Q: What is the target?

A: Subunit IIAB of the PTS mannose transporter from Companilactobacillus, possibly just one domain. The site is a hydrophobic patch of helices and loops with a charged rim.

Q: Here is the target sequence: MQTTNLVNEKNVILHLKAKNQRDAVVEIVKILVRNGYVKDESEFVRDVLDREKFTTTGIGNGIAIPHGKSKGVIQSTVIFARSDYGIDWNSLDDKPVYNIFLMAINSNDEADVHLHQLARLSEKMMDDNFVKAFEAGNNVPDLVKILNGEKDKA

And the starting 70-residue minibinder: QKKKKEEKKEELKELKEELKRLKKELKDKIEKILPESGSSDDEKIEQIITAIIKLIFEIFGVRQEIKKLQ

In silico complex, binder last:
């Protein structure tokens, strides 16, 4: 059985400085630009924020899963970012967000790539042990292992 | 009180069954992705994402209710 990483180690970020949703998306996307996943920051930020207008991705429990699809994305990926501050995300439970999983999709990828990323993340969110583990993780190496730990299934 | 203890036990059972149904619904929705995905428009994909988000929210809510009763 082969395992695949949910996140690249470079895309696990702690101590996000942003204090609102727009600034959080911008700060995260700048990291994706620096790491070679996004080439057109402004186009991709716009796509993410436009999608957020249709429905919130604040899914409860302090978690948000913003997403976007753009020609400005070089390579589809997921980035995890944690804020020390609560960020208003218009979440379904009316509480602030601290943990953000942003999904970036290259517009040339098939639609099933986007949905497979979402499926992988959703399956992990169904597992209460996964949620407890990543919320307790407090350093990048541990979080990388937790986020990518497909062997913890069962 | 025994009556309240029995009501709590029955409520916990119902919540666990609801959690199982929600997880199955989410898994079925995820796993029925996409012989058609190459032709699906962006709006249809966003509708699927919205449905999944709402299911995850419901799952979190039921898990919180279960935790309160345990």
């Amino acid at each position: 059985m082969q395992t695949t990483n949910l996140v690249n180690e470079k895309n696990v970020i702690l101590h996000l400085k942003a204090k609102n949703q727009r600034d959080a998306v911008v700060e995260i996307v700048k990291i994706l630009v620096r790491n070679g996943y996004v080439k057109d920051e402004s186009e991709f930020v716009r796509d993410v924020l436009d999608r957020e207008k249709f429905t919130t991705t604040g899914i409860g429990n302090g978690i948000a899963i913003p997403h976007g699809k753009s020609k400005g994305v070089i390579q589809s990926t997921v980035i995890f970012a944690r804020s020390d501050y609560g960020i208003d995300w218009n979440s379904l439970d009316d509480k602030p967000v601290y943990n953000i999983f942003l999904m970036a999709i290259n517009s040339n990828d098939e639609a099933d790539v986007h949905l497979h990323q979402l499926a992988r993340l959703s399956e992990k969110m169904m597992d209460d042990n996964f949620v407890k583990a990543f919320e307790a993780g407090n350093n990048v190496p541990d979080l990388v292992k937790i986020l990518n730990g497909e062997k913890d299934k069962a | 009180q025994k009556k309240k203890k029995e009501e709590k036990k029955e409520e916990l059972k119902e919540l666990k069954e609801e959690l199982k149904r929600l997880k199955k619904e989410l898994k079925d929705k995820i796993e029925k992705i996409l012989p058609e995905s190459g032709s699906s428009d962006d709006e249809k994909i966003e509708q699927i994402i919205t449905a999944i988000i709402k299911l995850i929210f419901e799952i979190f809510g039921v898990r919180q209710e279960i935790k309160k009763l345990q």

How should I read your answers?

A: All structures and outcomes are computed predictions, untested by experiment. Each step mutates the template, the best design so far, and is compared with it. Mutated residues are the binder's; the residues they touch are the target's.

Q: T50D/I56L/R63N changes helix 2, where Thr50 touches Thr55, Ile56 touches Ser122 and Arg63 pairs with Asp128. Would it disrupt binding?

A: No, predicted binding improves, making this the template. Asp50 and Asn63 keep their neighbours, though the salt bridge goes. Leu56 also reaches Ile59, Met125 and Met126, and that wider hydrophobic contact may help.

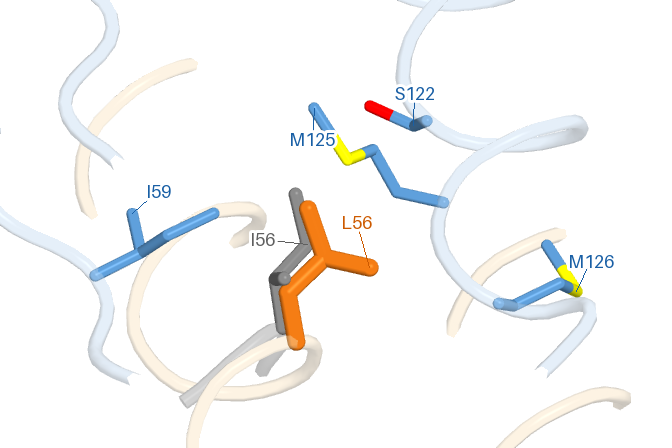
I56L (old side chain gray, new orange) beside target Ile59, Ser122, Met125 and Met126 (blue). Throughout, dashed lines are the polar contacts of just the one model drawn; a bond that most other predictions lack is treated as absent in the text.

Q: In helix 2, Ile52 touches Leu118, Phe60 covers Ile59, Gly60, Asn61, Ile63 and Met125, and Gln64 grazes Asn61. Does I52A/F60G/Q64Y leave affinity intact?

A: No, predicted affinity drops. Ala52 still meets Leu118, but Tyr64 finds no lasting partner and the new glycine only brushes Asn61, probably leaving a hydrophobic hollow empty.

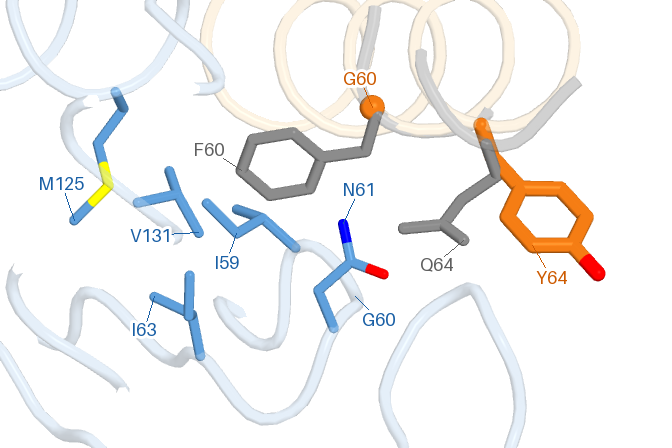
F60G and Q64Y near target Ile59, Asn61, Ile63 and Met125.

Q: Helix 1's Lys23 and Lys27 lie against Met126, Lys23 hydrogen-bonding to its backbone. Phe57 touches Ile59, Leu92 and Asp93. Before I order K23N/K27R/F57I, does it hurt binding?

A: Yes, predicted binding suffers. Asn23 lacks the hydrogen bond, Arg27 hardly reaches Met126 and Ile57 misses Asp93. Thinner contact on both helices may explain it.

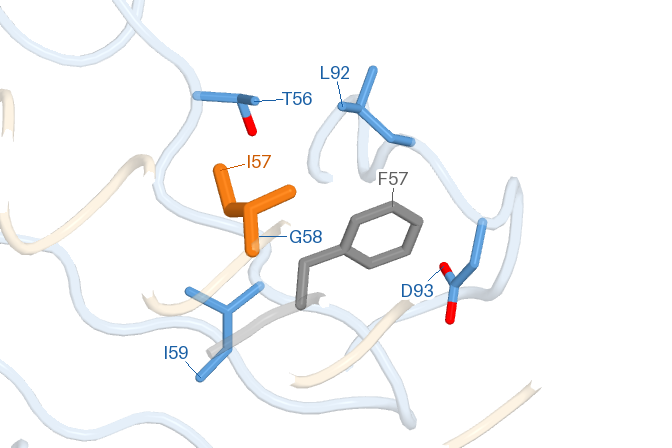
F57I near target Ile59, Leu92 and Asp93.

Q: Leu26 in helix 1 touches Met126, Ile48 has no regular partner, and Phe60 covers the Ile59 patch. Is L26E/I48Y/F60H expected to increase affinity?

A: No, a large decrease is expected. Glu26 stays against Met126, Tyr48 adds no contact and His60 retains only Ile59. Polar groups probably suit these greasy surfaces poorly.

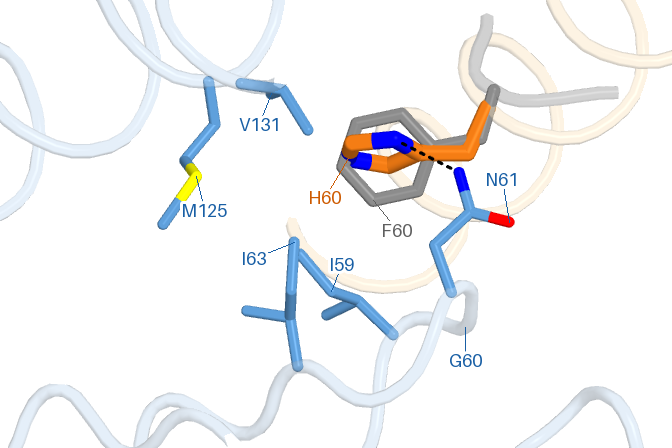
F60H near target Ile59, Ile63 and Met125.

Q: Lys27 touches Met126, Leu34 in helix 1 touches Leu115, and Glu46 in helix 2 bonds with Arg51 and His67. Is K27R/L34S/E46P binding stronger or weaker?

A: Much weaker in the prediction, with no reliable placement of the binder. Proline may distort the helix besides removing the charge, while serine gives up hydrophobic bulk.

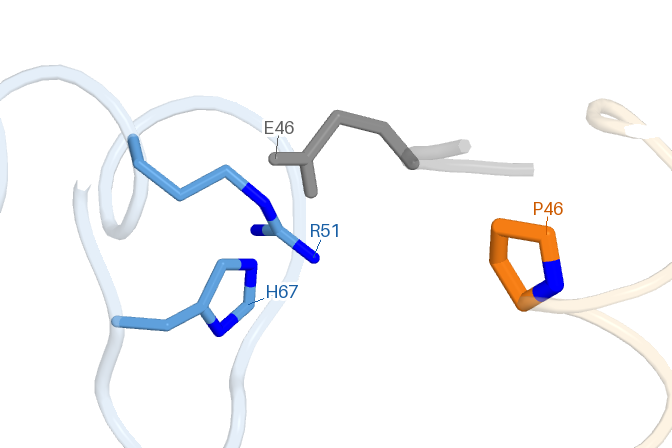
E46P overlaid on the template's pose, near target Arg51 and His67.

Q: Ile53, midway along helix 2, touches Thr57, Ile59 and Ile65. Phe57 and Phe60 also lie on Ile59. Would I53L/F57Y/F60L be a gain or a loss?

A: A predicted gain, and the new template. Leu53 and Tyr57 keep the same partners, while Leu60 touches just Ile59 and Asn61. Binder Asp50 gains a salt bridge to target Arg51. The helix may sit better, though no single mutation can be credited.

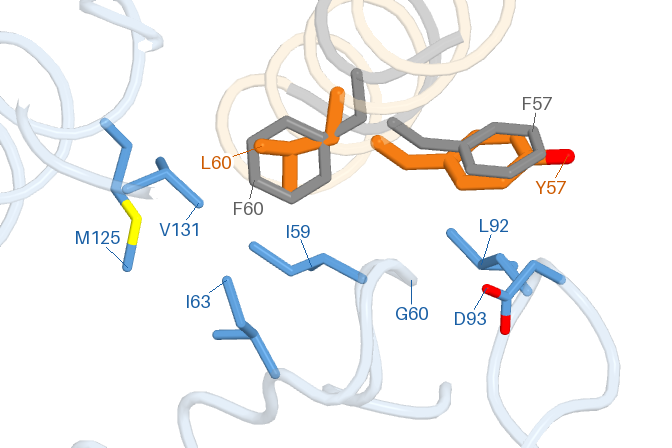
F60L and F57Y near target Ile59, Ile63, Leu92 and Asp93.

Q: Ile30 in helix 1 touches Ala119; in helix 2, Ile49 touches His67 and Leu118, and Leu56 touches Ile59 and Ser122. Would I30F/I49L/L56M disrupt binding?

A: Yes, severely, by the prediction. Phe30 adds Leu118, Leu49 moves to His114 and Leu115, and Met56 adds Ile65 and Met125. Binder Asp50 loses its salt bridge, so the bulkier or longer side chains may be unseating the helices.

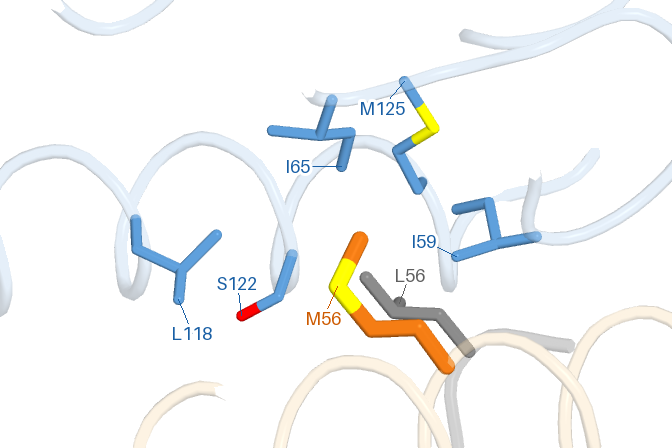
L56M near target Ile59, Ile65, Ser122 and Met125.

Q: Leu26 touches Met126. Early in helix 2, Asp42 pairs with Lys69, and Glu46 with Arg51 and His67. Does L26F/D42A/E46D leave affinity intact?

A: No, predicted affinity falls sharply. Phe26 adds Ser122 and Glu123, but Ala42 loses Lys69, and the shorter Asp46 holds Arg51 without His67. The lost polar links may outweigh the added packing.

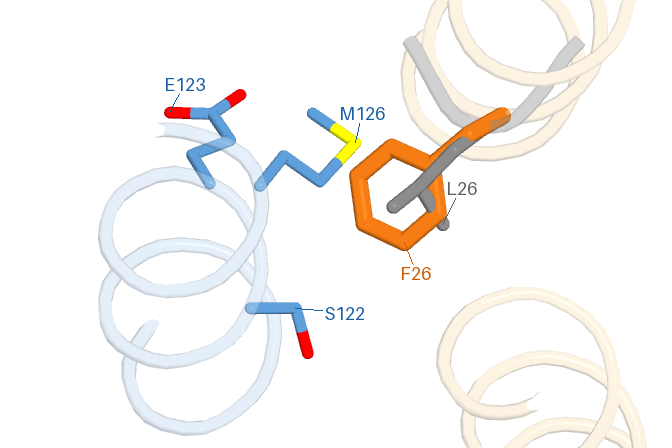
L26F near target Ser122, Glu123 and Met126.

Q: E46I/L56K/I59L replaces the acid facing Arg51, the leucine against Ser122 and the binder's own Ile59, which touches Met126. Before I order it, does it hurt binding?

A: Yes, predicted binding suffers badly, and no dependable pose emerges. Plausibly, losing a salt bridge while putting lysine's charge into the hydrophobic centre is too costly.

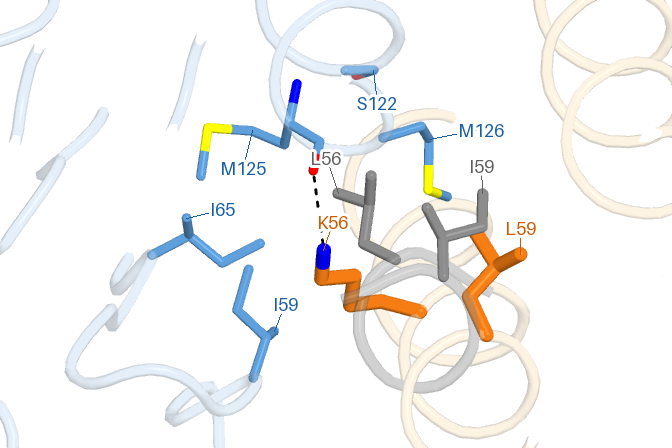
L56K and I59L near target Ile59, Ser122 and Met126.

Q: Ser40, in the binder's loop, grazes Ala111. Leu53 touches Thr57, Ile59 and Ile65, and Gln64 hydrogen-bonds to Asn61. Is S40E/L53Q/Q64T expected to increase affinity?

A: No, a decrease is expected. Glu40 has no stable partner, Gln53 loses Thr57 and Thr64 scarcely reaches Asn61. An amide is probably a poor match for the two isoleucines.

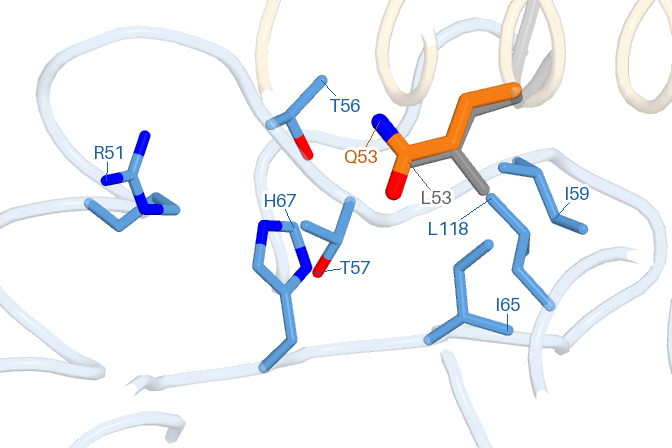
L53Q near target Thr57, Ile59 and Ile65.

Q: Leu53 rests by Ile59, Tyr57 touches Ile59, Leu92 and Asp93, and Asn63 touches Asp128. Is L53I/Y57M/N63H binding stronger or weaker?

A: Far weaker, as modelled. His63 hydrogen-bonds to Asp128, but Ile53 shifts toward His67 and Leu118, and Met57 leaves Leu92 and Asp93. Isoleucine held the original contacts at 53 earlier, so losing the ring at 57 may contribute.

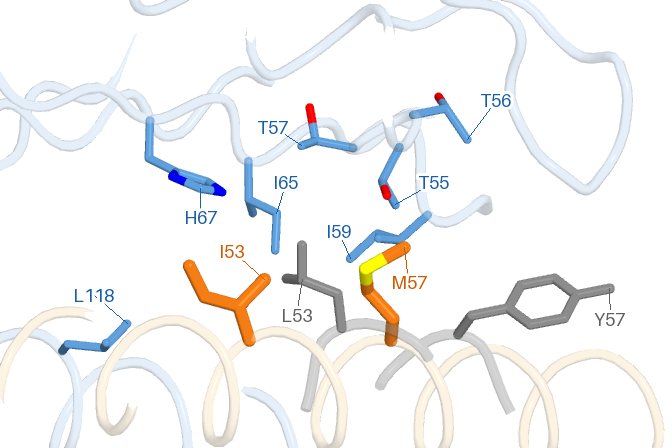
L53I and Y57M near target Thr56, Ile59, Ile65 and His67.

Q: Asp50 bonds with Arg51 and Thr55, Ile52 touches Leu118, and Gln64 bonds with Asn61. Would D50Q/I52V/Q64Y be a gain or a loss?

A: Neither; predicted binding is about equal, and the template stays. Gln50 rests on Thr55, Val52 keeps Leu118 and Tyr64 makes no lasting contact. The lost polar bonds seem dispensable here, or are offset by small packing gains elsewhere.

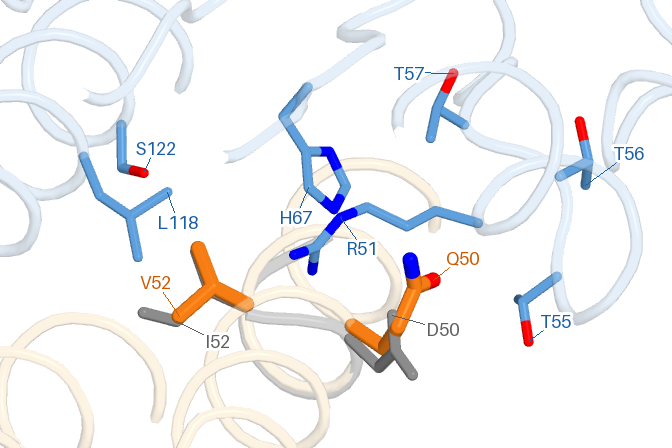
D50Q and I52V near target Arg51, Thr55 and Leu118.

Q: Lys23 bonds to Met126's backbone, Ile30 touches Ala119, and Leu60 touches Ile59 and Asn61. Would K23E/I30T/L60I disrupt binding?

A: Yes, predicted binding is heavily disrupted and the binder shifts. Ile60 keeps its partners, but Thr30 moves to Ala111, and Glu23 bonds to Ser122, near the like-charged Glu123. Helix 1 probably slides because its anchors are gone.

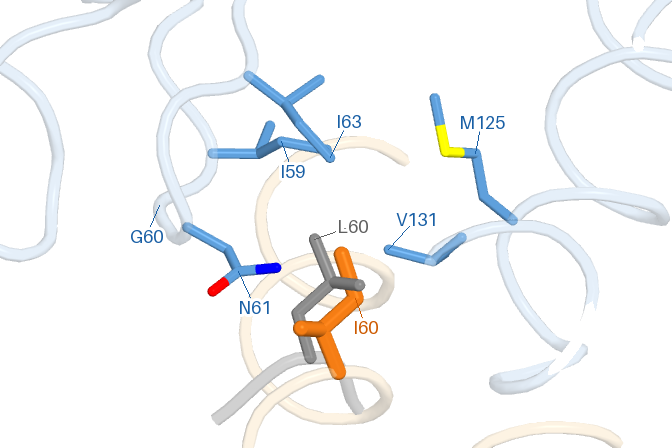
L60I near target Ile59, Asn61 and Ile63.

Q: Gly38, ending helix 1, grazes Ala111. Ile45 in helix 2 touches Ala111 and Leu115, and Leu53 lies on Thr57, Ile59 and Ile65. Does G38I/I45L/L53K leave affinity intact?

A: No, computed affinity drops. Ile38 finds no steady partner and Leu45 loses Ala111. Lys53 keeps its neighbours and hydrogen-bonds to Thr56's backbone, which may not repay placing a charge beside isoleucines.

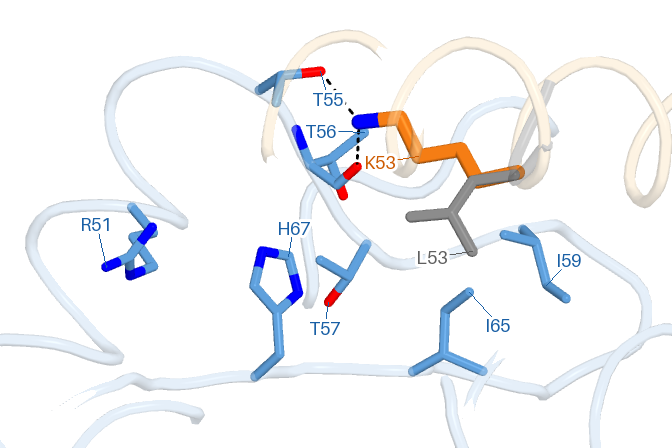
L53K near target Thr56, Thr57, Ile59 and Ile65.

Q: Asp42 pairs with Lys69, Ile52 touches Leu118, and Leu53 touches Thr57, Ile59 and Ile65. Before I order D42E/I52Q/L53M, does it hurt binding?

A: Yes, considerably, in the prediction. Glu42 and Gln52 keep their partners, but Met53 retains only Thr57, and binder Glu46 and Ile49 lose His67. Looser central packing is the likely cause.

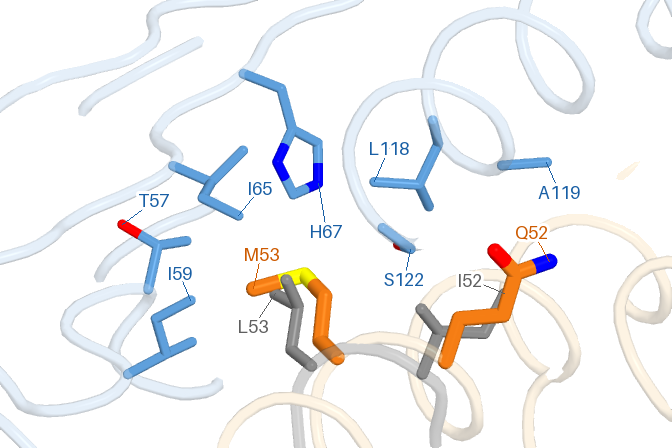
L53M and I52Q near target Thr57, Ile59, Ile65 and Leu118.

Q: Ser37 in helix 1 has no steady partner, Ile49 touches His67 and Leu118, and Lys67, late in helix 2, pairs with Asp128 and touches Lys132. Is S37A/I49T/K67R expected to increase affinity?

A: Yes, an increase is expected, and this becomes the template. Ala37 meets Asp112 and Leu115, while Thr49 keeps only Leu118. Arg67 bridges both Asp128 and Glu135, which may outweigh its closeness to the positive Lys132.

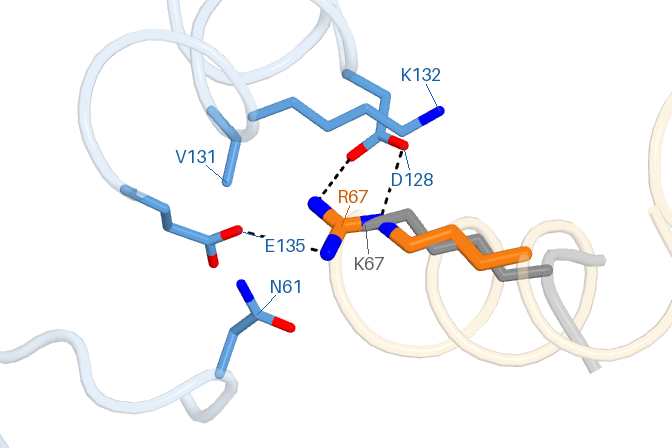
K67R near target Asp128, Lys132 and Glu135.

Q: Which design is best overall?

A: That one, combining T50D/I56L/R63N, I53L/F57Y/F60L and S37A/I49T/K67R. It has a confidently modelled interface and is predicted to bind far better than the start.

Its sequence: QKKKKEEKKEELKELKEELKRLKKELKDKIEKILPEAGSSDDEKIEQITDAILKLLYEILGVNQEIRKLQ

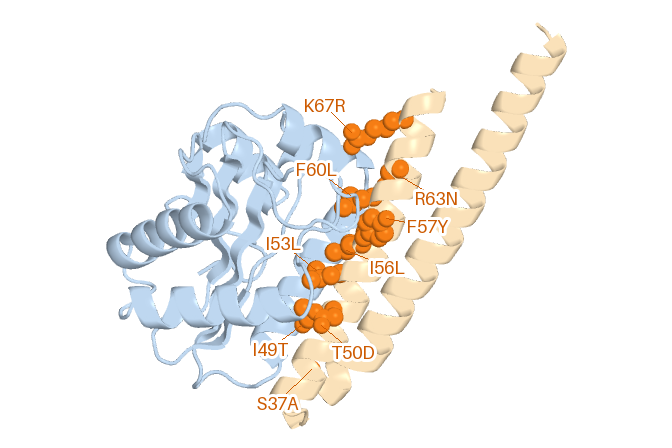
The final complex, target pale blue and binder pale orange, with side chains that differ from the start as orange spheres.

Q: What does this target want from a binder?

A: Mutations came in groups, so single-position preferences are inferences. The predictions favor a hydrophobic centre on helix 2: leucines at 53, 56 and 60 and an aromatic ring at 57, gathered around target Ile59, with isoleucine or valine at 52 against Leu118. On helix 1, they favor Lys23 and Leu26 against target Met126, Ile30 against Ala119, and Leu34 and a small Ala37 against Leu115.

At the rim, they favor complementary charges: binder Asp42 for Lys69, Glu46 for Arg51, and Arg67 for Asp128 and Glu135. Binder positions 50 and 64 look more tolerant, and 49 accepts threonine.

They disfavor polar or charged side chains at 53 and 56, glycine or histidine at 60, replacing Glu46, and swapping the central leucines for methionine, even where that adds contacts.